# Pairing a minibinder with a thioesterase strand

An exposed β-strand poses a particular chemical problem. Its backbone amides and carbonyls can already hydrogen-bond to water, so a binder must replace that water with well-aligned partners while accommodating the side chains on either face. Here the strand belongs to a thioesterase from Acidimicrobiales, and the binder has 92 residues. All structures and effects on binding described here come from a predictive model, not from laboratory measurement.

Target sequence: MVCFDDAIESWMDFIGLGRPHREVHAVTTFSAQNHVTYVREVQEGANLKVTTQLLGFDWKRVHAIQVMWNVDENFIAATCEVMSLHVSEETRRVSEMDESAYSRLTEIWASHKELEVPDQVGQTMSVPGWPPSSP

Starting binder: GVRIEKASVKLEAGGKLTELASYEAGDKPVDPTIRNLSDAPYIRLEADVTLSDGIRHVNTLLAARDDAPLRIRVGDRTFELRFADSVFRVNA

In silico complex, binder last:
Amino acid sequence: MVCFDDAIESWMDFIGLGRPHREVHAVTTFSAQNHVTYVREVQEGANLKVTTQLLGFDWKRVHAIQVMWNVDENFIAATCEVMSLHVSEETRRVSEMDESAYSRLTEIWASHKELEVPDQVGQTMSVPGWPPSSP
Amino acid sequence: GVRIEKASVKLEAGGKLTELASYEAGDKPVDPTIRNLSDAPYIRLEADVTLSDGIRHVNTLLAARDDAPLRIRVGDRTFELRFADSVFRVNA
Repeated sequence: MVCFDDAIESWMDFIGLGRPHREVHAVTTFSAQNHVTYVREVQEGANLKVTTQLLGFDWKRVHAIQVMWNVDENFIAATCEVMSLHVSEETRRVSEMDESAYSRLTEIWASHKELEVPDQVGQTMSVPGWPPSSP
Repeated sequence: GVRIEKASVKLEAGGKLTELASYEAGDKPVDPTIRNLSDAPYIRLEADVTLSDGIRHVNTLLAARDDAPLRIRVGDRTFELRFADSVFRVNA
């Protein structure tokens, strides 16, 4: 779905793992697991908005859910739960993100942890040891 | 409760997309064992399931060959997908 593709790239930009960063540091991010739920059909030309909520992260992974809203009628049309991996292009293996990205995720988590988790979040994706035990 | 209205499971490996199984309401159970799908080191599994309430769930996973079974949850059902020894199995 094109709207989710655009939204995931914007999300990566927002957390400091966008294309310019990936090119300079020879890293990539890709979806190891996705769960798309098509909740309700929308009409052609509907005004849609995609939001992204952080569900968890560590130095190697970002777990998020993207929610597509029909703005005109105020309902959820679809969701995309995603587990993104940070990968070194040099080794072709999972690698740790830099401190700037990790700090940004930490800041985002401080506000997103207060959000209600959407019903569409499945039980098959998790970051090991999430959530952290510290306040 | 909700029931599976239709489902398909697909494998992408080595640039080739293969439907491993499909089901529609009223069909007889399908033998989920499919042989000799790929020797690629990684596979992408896709389970596309429509439930009787009209909600469609599409789950994908990138897995290394011979990994532990992947569990995909759709509503209150869990599908177990396993790829080992060039054989793929789907359990519901």

At the start, the binder's fourth strand runs antiparallel to the target's. Binder Arg56, Val58, Thr60 and Leu62 form backbone hydrogen bonds with target Tyr38, Val36, Asn34 and Ala32, respectively. In each round, a script makes swaps in the binder, and the variant is compared with the parent sequence, the best design so far.

## Round 1

Q: What does Arg44Met/Thr60Leu do to predicted affinity?

A: It decreases sharply, and the model cannot place the binder reliably. Binder Arg44, on the third strand, only grazes target Ser31, whereas Thr60 hydrogen-bonds to target Asn34 beyond their backbone pairing. Leucine lacks threonine's hydroxyl and is less inclined to form strands. That may matter, although the two swaps cannot be separated.

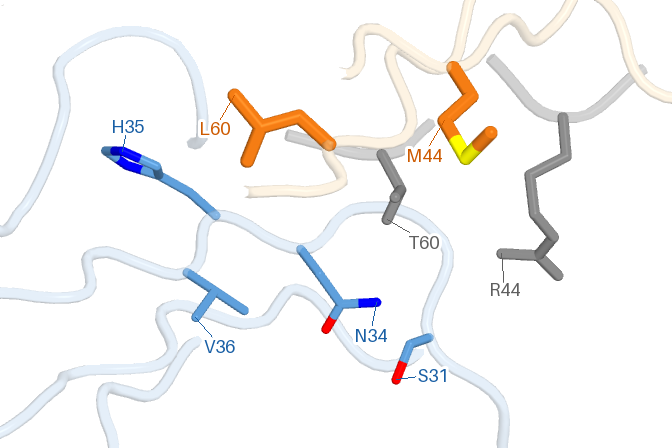
Thr60Leu and Arg44Met on the parent's pose near target Ser31 and Asn34 to Val36, with old side chains gray, new ones orange and target residues blue. The close-ups each come from a single predicted structure, whose polar contacts are dashed; a bond that most other predictions lack is treated as absent in the text.

## Round 2

Q: How does Ala25Ser/Ala64Asp compare with the parent sequence?

A: Computed binding is essentially unchanged, so the parent stays. Binder position 25 lies in a loop and position 64 on the fourth strand, beyond the paired stretch. Neither engages the target steadily before or after, so the added hydroxyl and carboxylate probably just meet water.

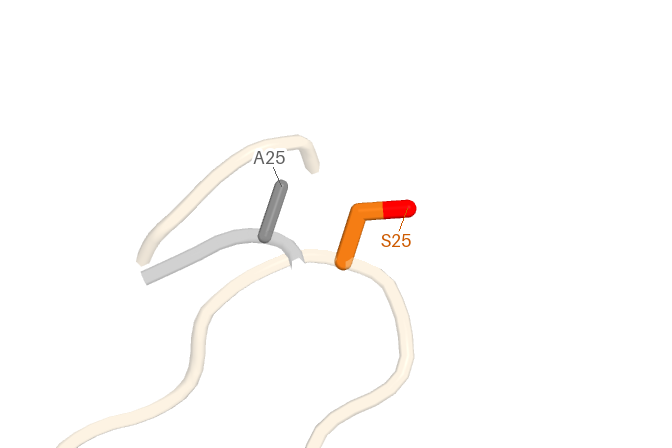
Ala25Ser, with no target residue near enough to draw.

## Round 3

Q: What follows from Thr60Ile/Leu62Phe?

A: The pair is strongly disfavored by the calculation, which finds no dependable pose. Binder Thr60 loses the hydroxyl it offers target Asn34, while Leu62, which rests against target Phe30 and Ala32, becomes a rigid ring. Isoleucine suits strands well, so lost polarity at 60 or crowding at 62 seems likelier than poor strand preference.

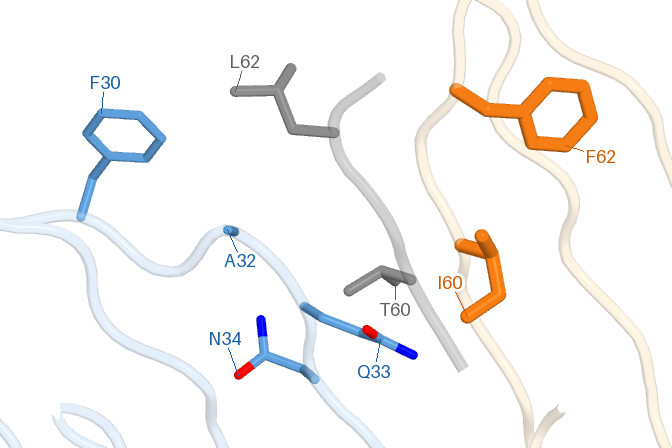
Thr60Ile and Leu62Phe on the parent's pose, beside target Phe30, Ala32, Gln33 and Asn34.

## Round 4

Q: How does the model judge Arg56Lys/Leu61Phe/Arg71Met?

A: This variant is far less likely to bind, by the model, and its placement is uncertain. In the parent, binder Arg56 lies against target Tyr38, Leu61 against Gln33, and Arg71 brushes Thr124. Lysine keeps the charge but lacks the flat guanidinium group that suits an aromatic neighbor. Added bulk at 61 or lost charge at 71 could also be responsible.

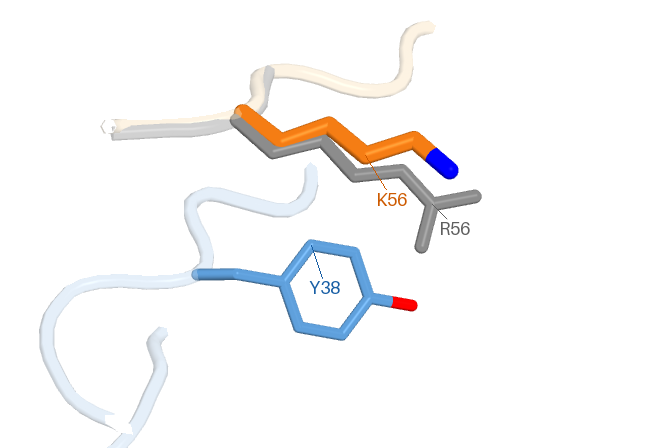
Arg56Lys beside target Tyr38.

## Round 5

Q: Where does Asp53Asn/Arg73Thr leave the design?

A: Predicted affinity increases, and this variant becomes the parent sequence. On the binder's fifth strand, Arg73 leans on target Gln123; its replacement, Thr73, sits against His35 and Gly122 and hydrogen-bonds to Thr124. Binder His57 also gains a hydrogen bond to target Thr37, and binder Thr78 meets target Thr124.

A short, polar side chain plausibly lets these surfaces approach more closely. Loop position 53 makes no lasting contact in either form, but removing its charge may contribute.

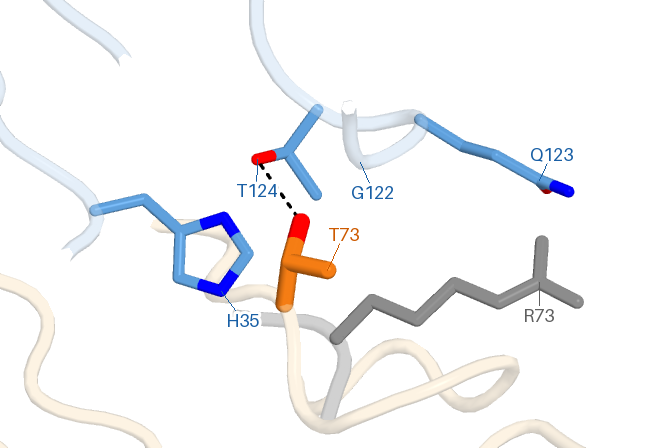
Arg73Thr among target His35, Gly122, Gln123 and Thr124.

## Round 6

Q: What happens with Ala63Pro/Ser86Phe?

A: Computed binding goes down steeply, and no trustworthy complex emerges. Neither binder Ala63 nor Ser86, on the seventh strand, has a steady target contact in the parent. However, proline lacks an amide hydrogen and restricts the backbone, so it could distort the strand right beside Leu62. Phenylalanine adds considerable bulk as well.

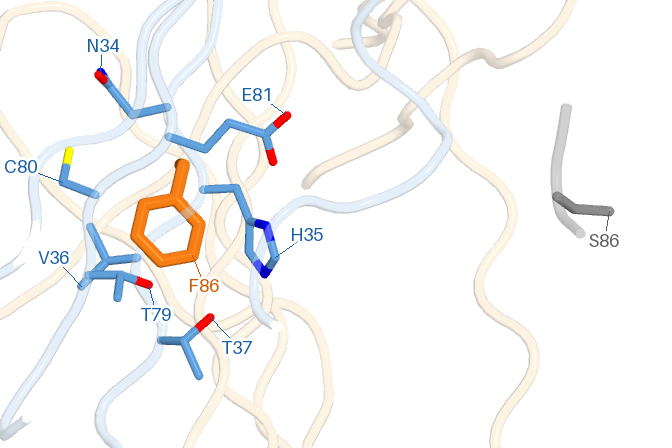
Ser86Phe on the parent's pose, with target Asn34 to Thr37 and Thr79 to Glu81.

## Round 7

Q: And how does Arg77Asn/Ser86Phe fare?

A: The calculation disfavors it heavily and settles on no clear pose. Binder Arg77, in a loop, and Ser86 both lack persistent target contacts, so the parent's interface does not explain the drop. Phe86 recurs here without the proline, which raises suspicion without isolating it.

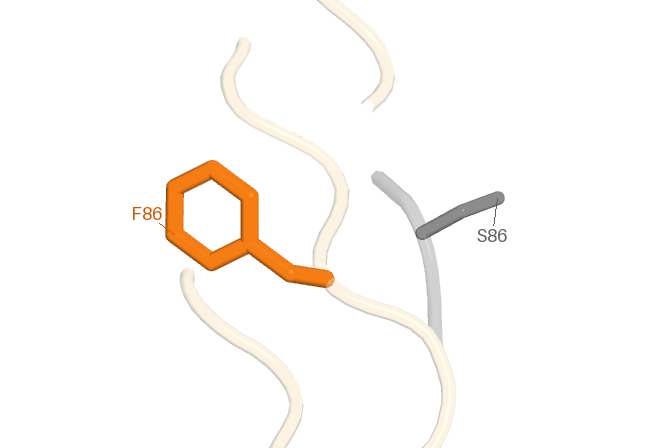
Ser86Phe on the parent's pose, with no target residue in drawing range.

## Round 8

Q: What comes of Asp66Thr/Gly75Asn/Arg77Asn?

A: The trio is favored by the calculation and is carried forward as the new parent. All three positions lie in binder loops, without steady target contact before or after, yet the interface shifts. Binder Asn59 trades packing on target His35 for a hydrogen bond to Gln33, and the backbone of binder Val87 bonds to target Gln33 and Thr124. Binder Leu62 stops packing on target Ala32, as does Arg71 on Thr124.

The loops may alter how the sheet sits, though no single swap can take credit. Asn77 is evidently acceptable in this combination.

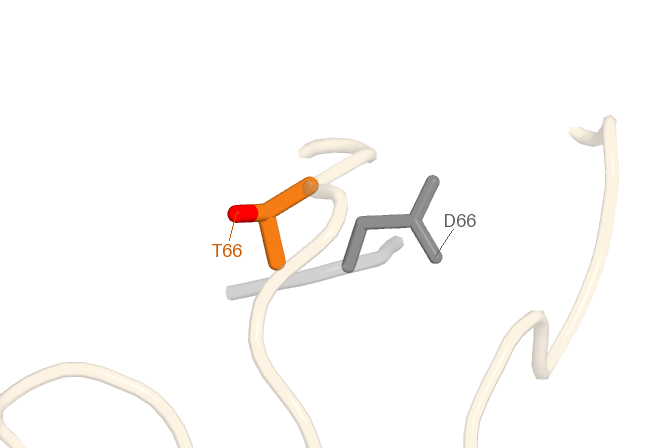
Asp66Thr, with no target residue close enough to show.

## Round 9

Q: How does the model respond to Ala25Ser/Ala63Pro/Ser86Phe?

A: Predicted affinity decreases greatly, leaving no credible pose. Binder Ser86 now lightly touches target Gln33 in the parent, while Ala25 and Ala63 still lack firm contacts. Since Ser25 appears harmless in round 2, the proline and phenylalanine are the likelier causes.

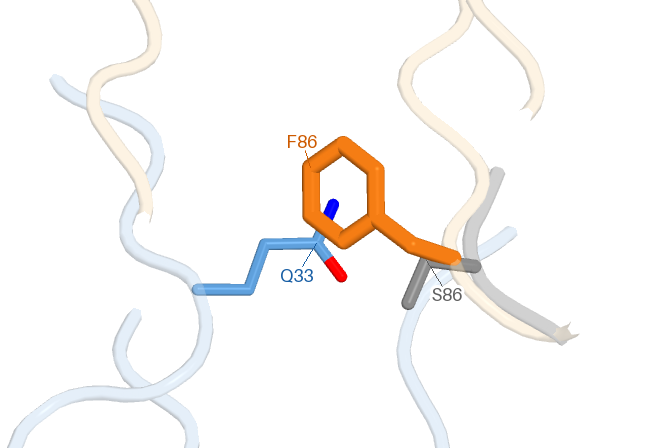
Ser86Phe on the parent's pose, near target Gln33.

## Round 10

Q: What is the effect of Gly14Asp/Ala63Pro?

A: Binding becomes much less likely, by the model, which cannot position the binder with confidence. Neither parent residue holds onto the target. Pro63 now accompanies a large loss without Phe86, consistent with strand distortion, although replacing flexible Gly14 could also strain a binder loop.

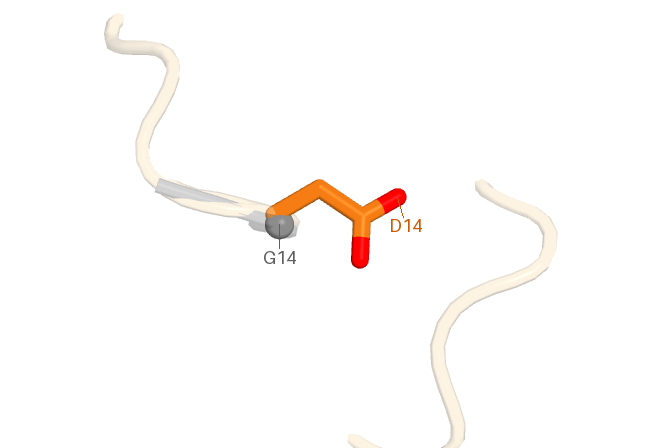
Gly14Asp on the parent's pose, with no target residue nearby to draw.

## Round 11

Q: What does Ala25Ser/Ala64Asp do in the current parent?

A: Predicted affinity holds about level, and the swaps are not kept. As in round 2, neither the old nor the new side chains engage the target consistently. Both binder positions seem to tolerate these polar replacements without benefiting.

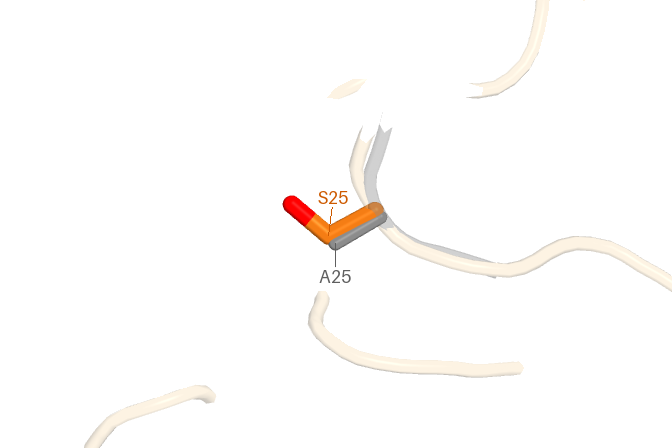
Ala25Ser, without any target residue in drawing range.

## Round 12

Q: How does Gly14Asp/Ser86Phe turn out?

A: Computed binding goes down, though a pose survives. Binder position 14 stays out of steady contact. Where Ser86 skims target Gln33, Phe86 skims both Ala32 and Gln33, so the large ring finds little to bury itself against. Because Asp14 is compatible with a pose here, Pro63 looks more suspect in round 10.

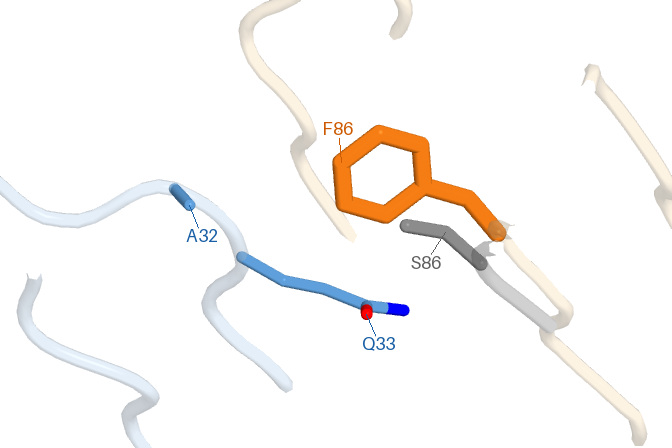
Ser86Phe beside target Ala32 and Gln33.

## Round 13

Q: What does the calculation make of Pro32Ile/Ser86Phe?

A: It disfavors the pair. Binder loop position 32 has no regular target contact either way, but Phe86 now presses against target Gln33. The backbone hydrogen bond from binder Val87 to Gln33 disappears, and binder Asn59 returns to packing on target His35. The ring may be displacing a useful polar interaction, though Ile32 could act through the fold.

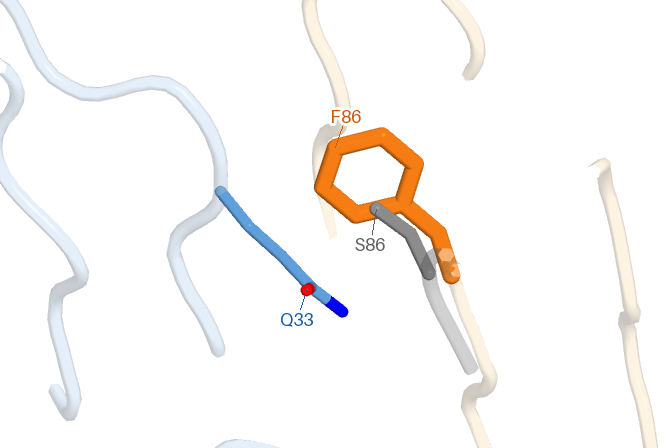
Ser86Phe next to target Gln33.

## Round 14

Q: What results from His57Thr/Val87Glu/Phe88Gln?

A: Predicted affinity decreases markedly, and the binder adopts a different pose. In the parent, binder His57 packs against and hydrogen-bonds to target His35 and Thr37. Val87 lies on Thr124 while its backbone bonds to Gln33 and Thr124, and Phe88 covers His35.

Afterwards, Thr57 merely brushes target Met1 and Tyr38, Glu87 grazes target Arg61 and Val94, and Gln88 finds no steady partner. Losing both rings around His35 and putting a charge at 87 plausibly undoes the fit, but their shares are unknown.

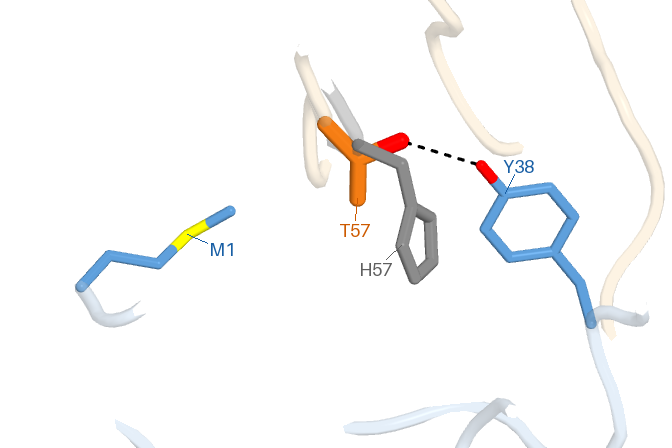
His57Thr with target Met1 and Tyr38, the parent overlaid on the variant's pose.

## Round 15

Q: How does Ala63Pro/Ser86Phe behave in the current parent?

A: Once more, computed binding goes down drastically, with no reliable placement. The parent's Ala63 lacks a stable contact and its Ser86 only just reaches target Gln33. The loop swaps from round 8 do not rescue this pair.

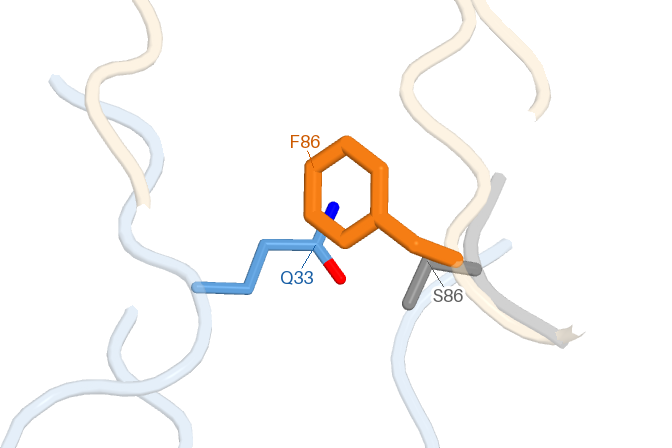
Ser86Phe with target Gln33, shown on the parent's pose.

## Round 16

Q: What does Val58Pro/Arg89Lys bring?

A: The variant is strongly disfavored by the calculation, and its binding geometry is unresolved. Binder Val58 pairs with target Val36 through the backbone, where proline has no amide hydrogen to donate. That is the most natural explanation, although Lys89 also replaces an arginine that rests on target Thr124.

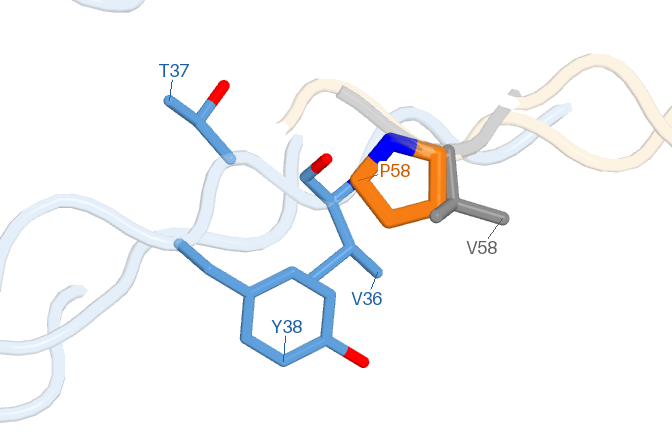
Val58Pro on the parent's pose, facing target Val36, Thr37 and Tyr38.

## What this target asks of a binder

The best design is the one from round 8, carrying Asp53Asn/Asp66Thr/Arg73Thr/Gly75Asn/Arg77Asn. Its predicted binding is far better than the starting binder's, and the model is confident in its interface.

Final binder: GVRIEKASVKLEAGGKLTELASYEAGDKPVDPTIRNLSDAPYIRLEADVTLSNGIRHVNTLLAARTDAPLRITVNDNTFELRFADSVFRVNA

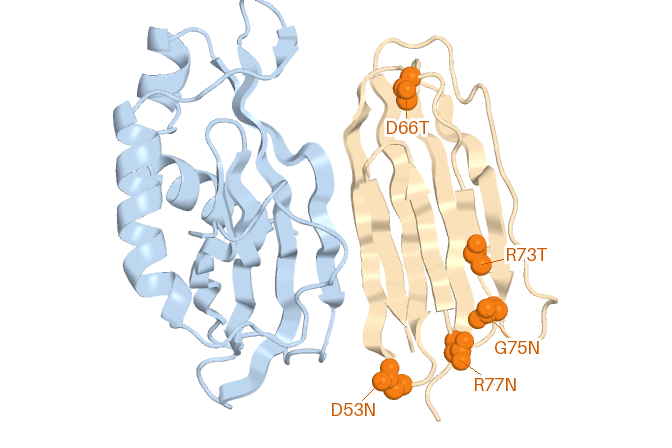
The final complex, with the target pale blue, the binder pale orange and side chains that differ from the start as orange spheres.

The predictions favor an unbroken binder strand whose positions 56, 58, 60 and 62 pair with target Tyr38, Val36, Asn34 and Ala32. The favored design has arginine at 56 against Tyr38, strand-forming valine and threonine at 58 and 60, and leucines at 61 and 62 against Gln33 and Phe30. Polar His57 serves target His35 and Thr37, while Asn59 bonds to Gln33.

The binder's seventh strand supplies another patch: compact Val87 with its backbone available to target Gln33 and Thr124, aromatic Phe88 on His35, and long Arg89 on Thr124. Short, polar Thr73 and neutral, polar loop residues accompany the computed gains.

The calculations argue against proline in or beside the paired stretch, purely hydrophobic replacements at 60, phenylalanine at 86, and stripping the rings from around target His35. Because every swap comes with others, these preferences are inferences from combinations.